Scientist: The target is glutamyl-tRNA amidotransferase from Candidatus Cloacimonadota: MMINRISEDIKKALKNKEKDRLLVLRSLKSALKNREIELGRELSEEESIALFQSQVKKRQQAIELYVRGNRPELAEQEKKEIKIIESYLPKPLSPDEMEKEAEKVIAELEAKTMKDMGKVMKTLTAKLGSRADGKILSGIVRNKLSG

The starting minibinder is: SAEEAEFVIELARLGASIYPGFPGSPPEVRAARRRLARLAGISPEELDRRLSPEEQRRYPIVLQRLERQQ

This is the structural model for those sequences.
Amino acid sequence: MMINRISEDIKKALKNKEKDRLLVLRSLKSALKNREIELGRELSEEESIALFQSQVKKRQQAIELYVRGNRPELAEQEKKEIKIIESYLPKPLSPDEMEKEAEKVIAELEAKTMKDMGKVMKTLTAKLGSRADGKILSGIVRNKLSG
Amino acid sequence: SAEEAEFVIELARLGASIYPGFPGSPPEVRAARRRLARLAGISPEELDRRLSPEEQRRYPIVLQRLERQQ
Repeated sequence: MMINRISEDIKKALKNKEKDRLLVLRSLKSALKNREIELGRELSEEESIALFQSQVKKRQQAIELYVRGNRPELAEQEKKEIKIIESYLPKPLSPDEMEKEAEKVIAELEAKTMKDMGKVMKTLTAKLGSRADGKILSGIVRNKLSG
Repeated sequence: SAEEAEFVIELARLGASIYPGFPGSPPEVRAARRRLARLAGISPEELDRRLSPEEQRRYPIVLQRLERQQ
């Protein structure tokens, strides 16, 4: 359970006096708890992962804002927070793993040409979600469908 | 400047999205409002007008993010 891992890591961060890490972990625990209250039940692992992914995306937006505002030191702080949050997320697929999945879907759909690109990408995106970099994945599929 | 105002306003909206339900006491919110308006180069009334009451309640966290270092 994600919330148990977060609670244990809060204890470690407090003991080790890791102030910045503690702040991020407490924020994540609060977000998890608030979501559980809204739903009236415990979150699934997938729901917890989606919540953390949303938190990463918001911090990426903050980085862009801080760079535009000439505050690169604040952007660096957001990058550090992103690394902490990402340590709880599943490992992204390697290009080799993405290639294997693309081959499976291409075969399942009997895809042969670029006319099939859209349905192949739709199926792969639904199957792999955030574990696959969409830009890398699309390049792999395009390479396999073009002659 | 108008650019500084938009920066502060965008950050305040983003902060509300990240930290829902972060309560500040009324004095803390009023103090943060004043400081954020100064940073934005607009009046406190104009700052409030651009933001929802929920976003306004998060002025202290927005200020904290802008002033994280001493």

Colleague: Every structure and outcome here is a computer prediction, and none has been confirmed by experiment.

Scientist: The first candidate swaps binder L to M at position 14 and L to E at position 66. L14, in helix 1, lies against target K58, Q61 and A62, while L66, in helix 4, makes a backbone hydrogen bond to target R71. What happens?

Colleague: It is far less likely to bind, by the model, and has no reliable placement. Either leucine could matter, and the start remains the parent sequence.

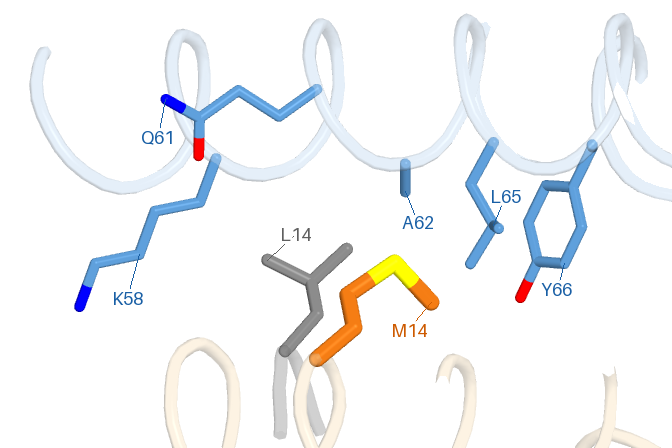
L to M at position 14, with the old side chain gray, the new one orange, and target K58, Q61, A62, L65 and Y66 blue. Dashes in these pictures mark polar contacts in a single prediction; the text counts only contacts that most of the models share.

Scientist: What about I to L at position 18 with R to E at position 65? I18 touches target K58, and R65 forms salt bridges with target E78 and E81, though it sits near the target's positive R59.

Colleague: That is a much poorer predicted binder, and its pose is uncertain. A negative charge facing two glutamates probably repels them, but the swap at 18 may contribute.

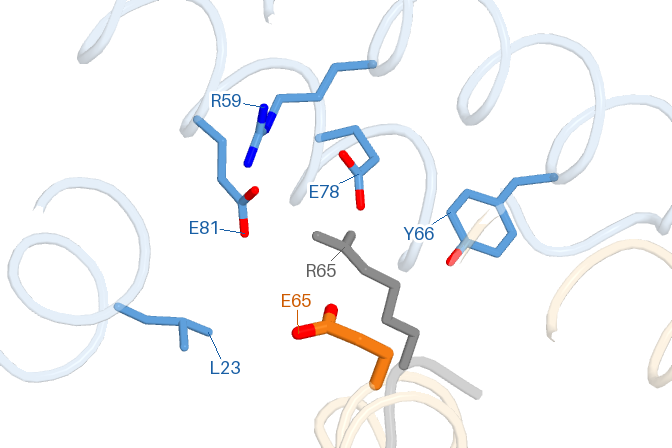
R to E at position 65, with target R59, E78 and E81.

Scientist: And L to F at position 66 alone, where the backbone bonds to target R71?

Colleague: It is predicted to bind more weakly. The model cannot place it confidently, so I can only suggest that the bulkier ring fits this spot poorly.

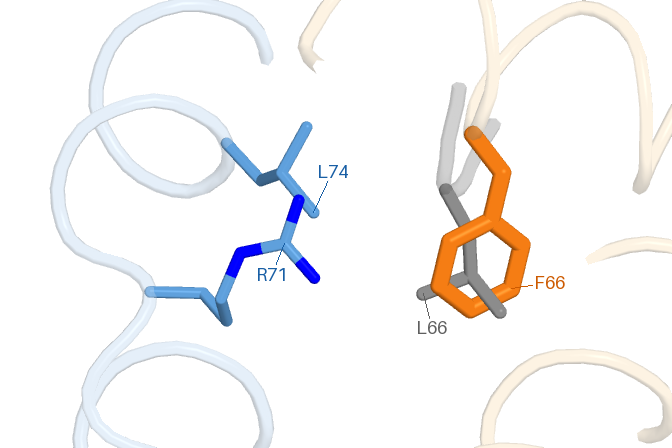
L to F at position 66, with target R71 and L74.

Scientist: Suppose the only swap is R to F at position 65, the partner of target E78 and E81.

Colleague: Predicted binding is far weaker, with no dependable pose. Phenylalanine cannot form salt bridges, which suggests that the arginine's charge pairing matters.

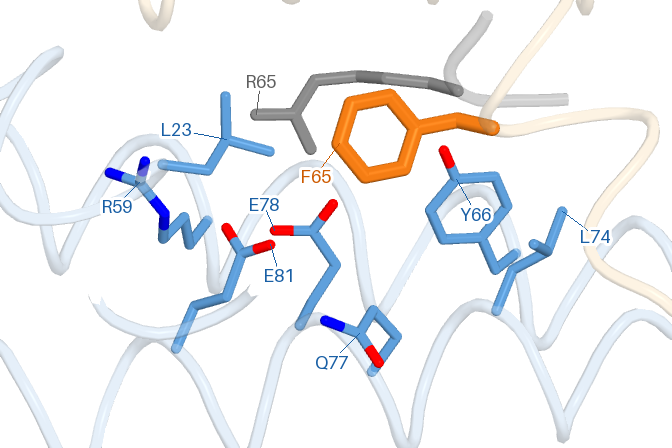
R to F at position 65, with target Y66, E78 and E81.

Scientist: Next come G to I at position 15 and Q to G at position 69. G15, in helix 1, has no steady target contact, and Q69, in the tail, rests on target E73.

Colleague: This is a far better predicted binder and becomes the parent sequence. I15 also lacks steady contact, and binder G69 only grazes target E73 and L74. Elsewhere, I18 gains target R59, Y19 meets target L23 and hydrogen-bonds to target E81, and R65 is no longer close to R59. Replacing a flexible glycine may steady helix 1, but neither swap is tested alone.

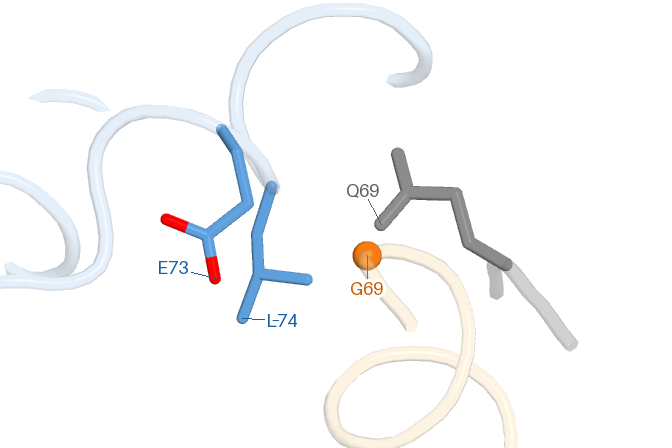
Q to G at position 69, with target E73 and L74 and the old binder laid onto the new pose.

Scientist: On that parent, take E to F at position 10 and R to E at position 68. E10 touches target L65 and pairs with target R68. The binder's own R68 forms a salt bridge with target D20 and a hydrogen bond with target Q77.

Colleague: The model makes binding much less likely and finds no convincing arrangement. Each swap removes a charge pair, and E68 could also repel target D20.

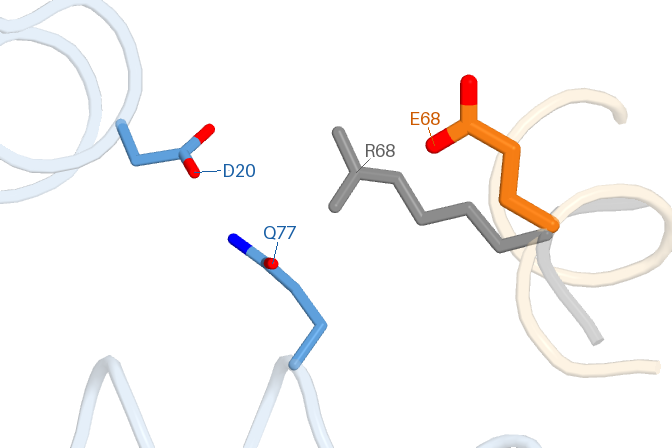
R to E at binder position 68, laid onto the earlier pose, with target D20 and Q77.

Scientist: How does F to Y at position 7 fare? That helix 1 ring sits against target L65, Y66 and G69.

Colleague: It is predicted to bind more tightly and is carried forward. Y7 keeps target L65 and G69 and hydrogen-bonds to the L65 backbone. Binder P20 gains target S30 and A31, although Y19 loses its bond to target E81 and R65 nears target R59 again. The added contacts may outweigh those costs.

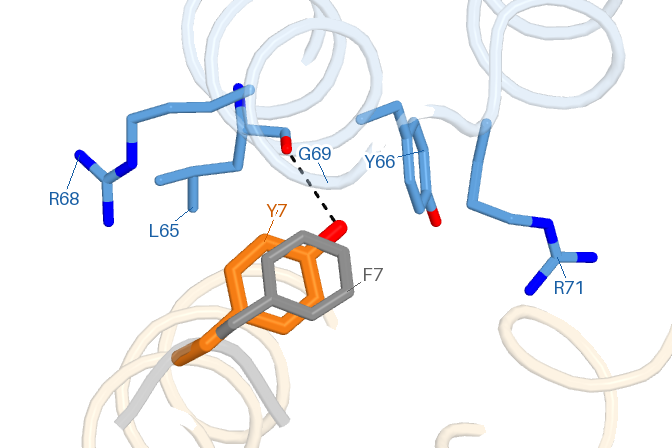
F to Y at position 7, with target L65, Y66 and G69.

Scientist: Now I to P at position 15 and R to V at position 65. I15 just brushes target Y66, and R65 still bridges target E78 and E81.

Colleague: The candidate is a far poorer predicted binder. The pose shifts, V65 meets target Y66 and makes a backbone bond to target R71, and S17 loses target K58. Proline may distort helix 1, and valine cannot replace the salt bridges.

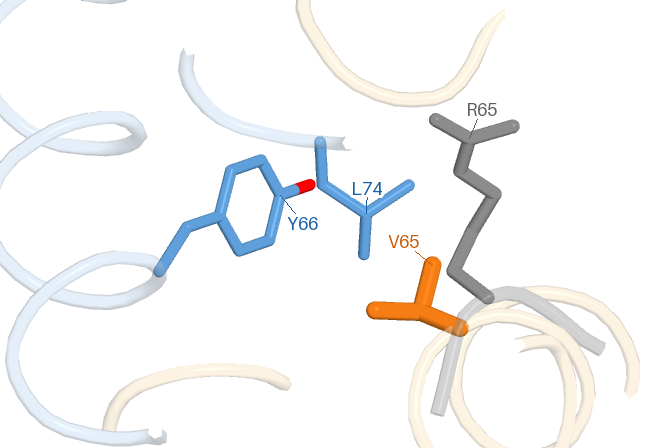
R to V at position 65, with target Y66 and L74 and the old binder laid onto the new pose.

Scientist: What of L to Y at position 11 with Q to F at position 64? L11 nestles against target L65 and Y66, while Q64 hardly reaches target L23.

Colleague: Binding is predicted to be much weaker. Yet Y11 keeps both neighbours and adds a hydrogen bond to target Y66, F64 stays peripheral, and P20 gains target N34. The contacts don't explain the drop.

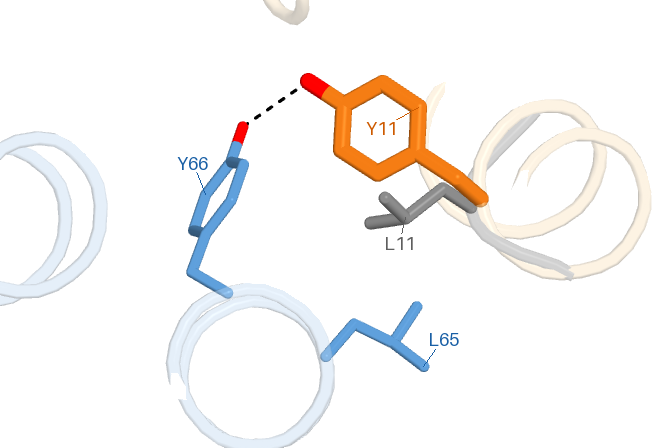
L to Y at position 11, with target L65 and Y66.

Scientist: Consider Y to F at position 7 with I to L at position 18. Y7 bonds to the backbone of target L65. I18 touches target K58 and R59 and makes a backbone bond to target Q55.

Colleague: It is less likely to bind, by the model. Both new residues pack against the target, but those two hydrogen bonds vanish, as does the one from S17 to target K58. Together these losses may account for it.

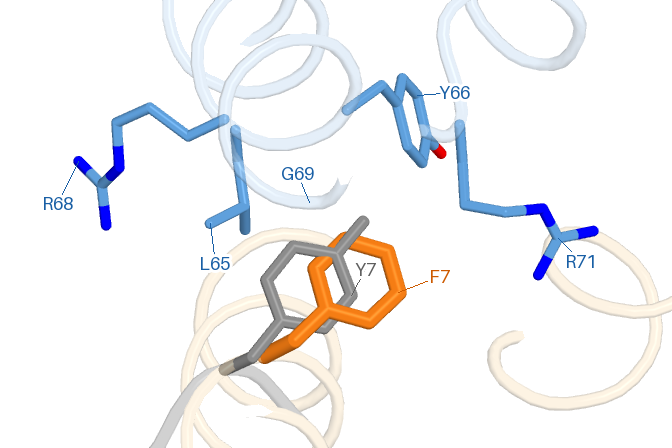
Y to F at position 7, with target L65, Y66, G69 and R71.

Scientist: And I to V at position 18, beside target Q55, K58 and R59, plus Q to Y at position 70, which only skims target R71?

Colleague: That pair gives a much poorer predicted binder. V18 touches all three but loses the bond to Q55, and Y70 finds no steady partner. Binder F22 also leaves target L23 and S27, so the shorter valine may seat the following loop differently.

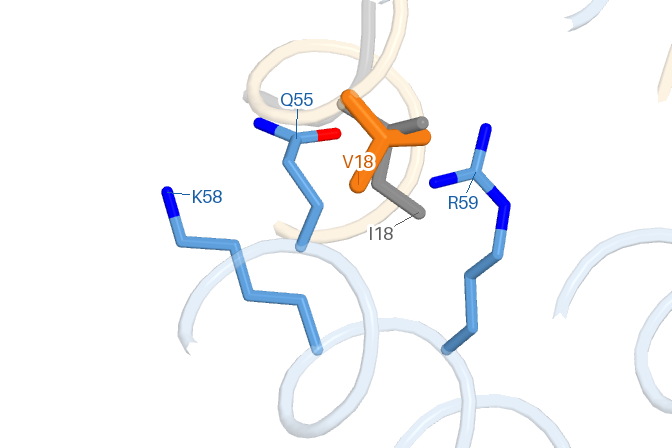
I to V at position 18, with target Q55, K58 and R59.

Scientist: Another candidate has E to R at position 10 and S to N at position 17. E10 lies on target L65, and S17 touches target K58 and makes a backbone bond to it.

Colleague: It is predicted to bind far more weakly. R10 keeps L65 and N17 keeps the bond, but neither N17 nor L14 packs against K58. Asparagine may fit poorly there, and arginine may be unwelcome near target R68.

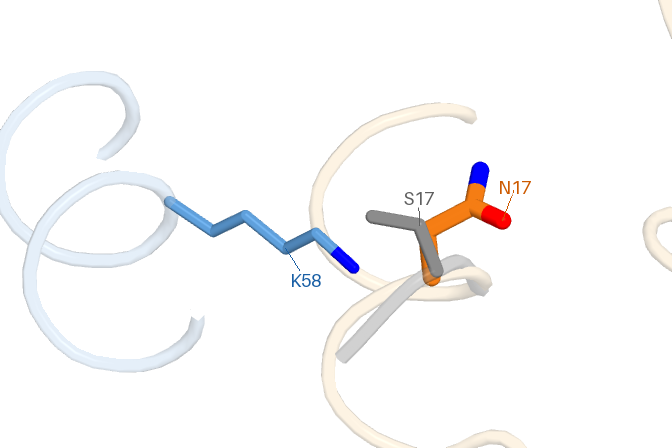
S to N at position 17, with target K58.

Scientist: What follows from F to L at position 22 and R to E at position 34? Loop residue F22 covers target L23, R26 and S27, while R34, in helix 2, has no steady contact.

Colleague: The result is a poorer predicted binder. Neither new residue holds the target, and Y19 loses target L23. The ring probably helps anchor the loop.

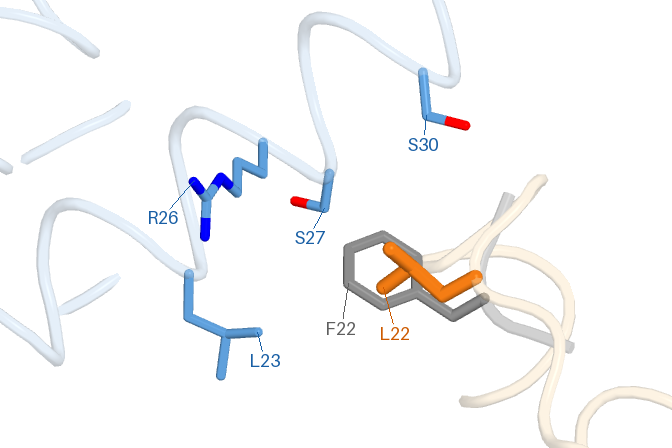
F to L at position 22, with target L23, R26, S27 and S30.

Scientist: Then how about F to V at position 22, on that same patch, with E to D at position 10, on target L65?

Colleague: By the model, binding is far less likely. V22 makes no steady contact, D10 scarcely reaches L65, and Y19 loses target L23 and S27. Both replacements may simply be too short.

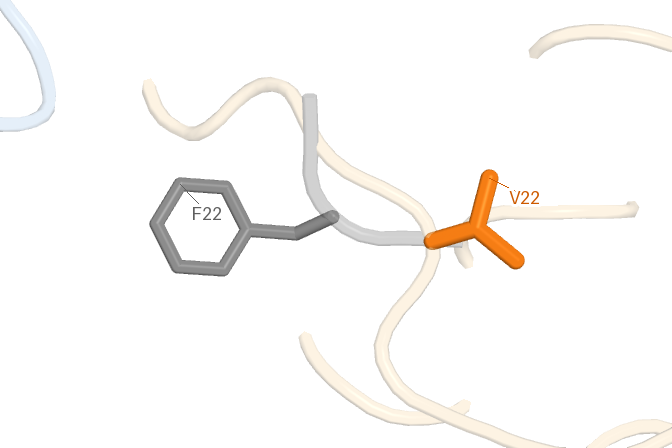
F to V at position 22, with the old binder laid onto the new pose and no target residue near enough to draw.

Scientist: Take Y to P at position 19 and R to M at position 65. Y19 rests on target L23 and S27, and R65 pairs with target E78 and E81.

Colleague: Much weaker binding is predicted, and the placement is unreliable. Losing the loop's tyrosine ring, the positive charge or both could be responsible.

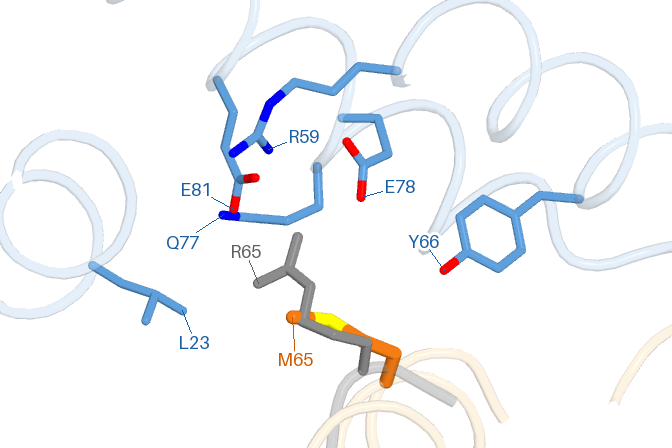
R to M at position 65, laid onto the earlier pose, with target R59, E78 and E81.

Scientist: What about Y to L at position 7 and S to A at position 17? Y7 touches target L65 and G69, S17 touches target K58, and each makes a hydrogen bond.

Colleague: This one is more likely to bind, by the model, and becomes the parent sequence. Both bonds go, but L7 lies against target L65 and R68, and A17 against K58. L11 gains target A62, and L66 gains target Y66. Leucine and alanine both favor helices and may pack more snugly, though their shares can't be separated.

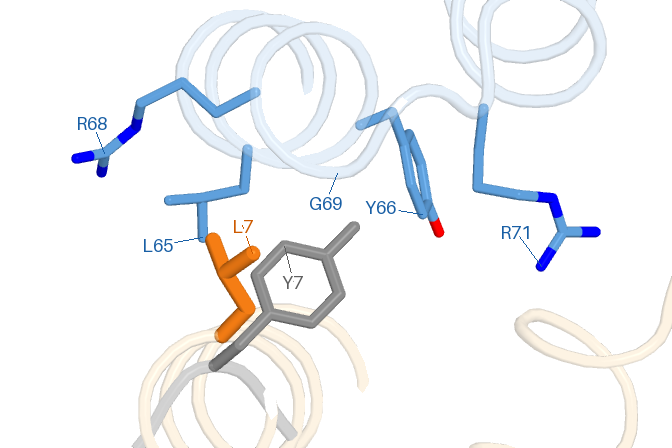
Y to L at position 7, with target L65, R68 and G69.

Scientist: From there, try Y to F at position 19 and L to E at position 66. Y19 contacts target L23 and S27, and L66 contacts target Y66 and R71.

Colleague: It is a far poorer predicted binder, with no trustworthy pose. Glutamate probably suits the target's aromatic ring badly, although the missing hydroxyl at 19 could also count.

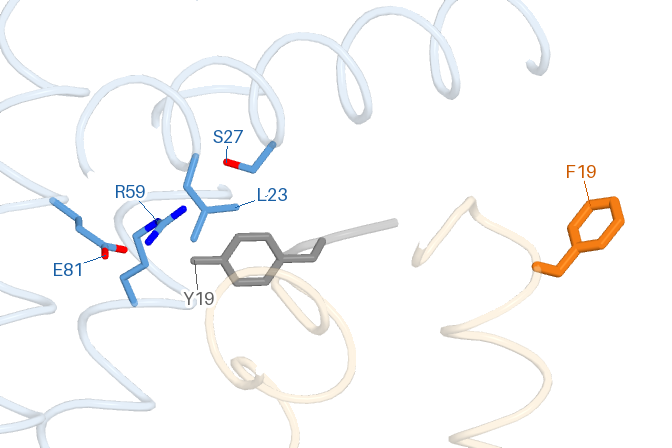
Y to F at position 19, laid onto the earlier pose, with target L23, S27, R59 and E81.

Scientist: And L to K at position 7 with L to E at position 14? L7 meets target L65 and R68, and L14 meets target K58, Q61 and A62.

Colleague: The prediction is much weaker binding. The binder shifts, K7 has no steady contact, and E14 moves to target L65. Charged groups likely disrupt the nonpolar packing along this helix face.

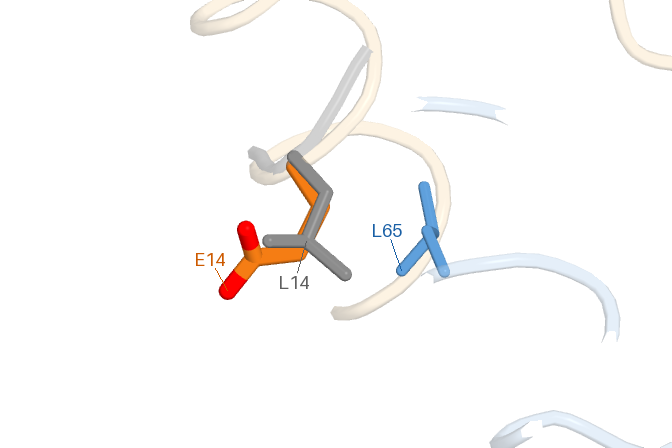
L to E at position 14, with target L65 and the old binder laid onto the new pose.

Scientist: Which candidate is best overall?

Colleague: The one carrying L7, I15, A17 and G69, a far better predicted binder than the start: SAEEAELVIELARLIAAIYPGFPGSPPEVRAARRRLARLAGISPEELDRRLSPEEQRRYPIVLQRLERGQ

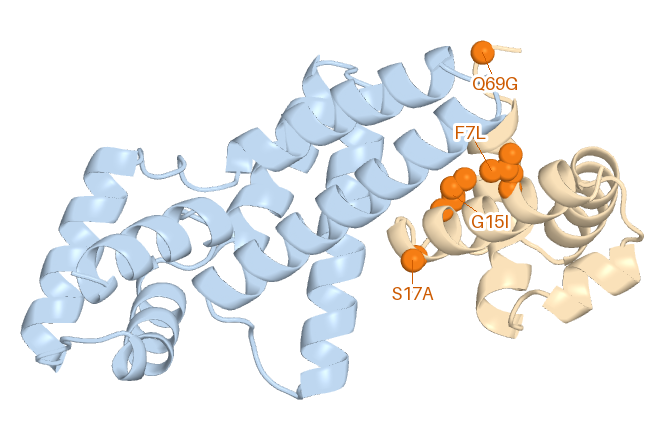
The final complex, with the target pale blue, the binder pale orange and side chains that differ from the start as orange spheres.

Scientist: So what does this target want from a binder?

Colleague: The predictions favor a nonpolar helix face, with L7, L11, L14, a small A17 and I18 along the target helix from Q55 to R68, and E10 reaching target L65. They favor loop rings, Y19 and F22, over target L23 and S27. They also favor L66 against target Y66, and binder arginines at 65, for target E78 and E81, and at 68, for target D20.

They disfavor replacing R65, shrinking F22, putting glutamate or phenylalanine at 66, charging 7 and 14, and placing proline at 15 or 19. Most of those swaps come in pairs, so the preferences of single positions remain inferences.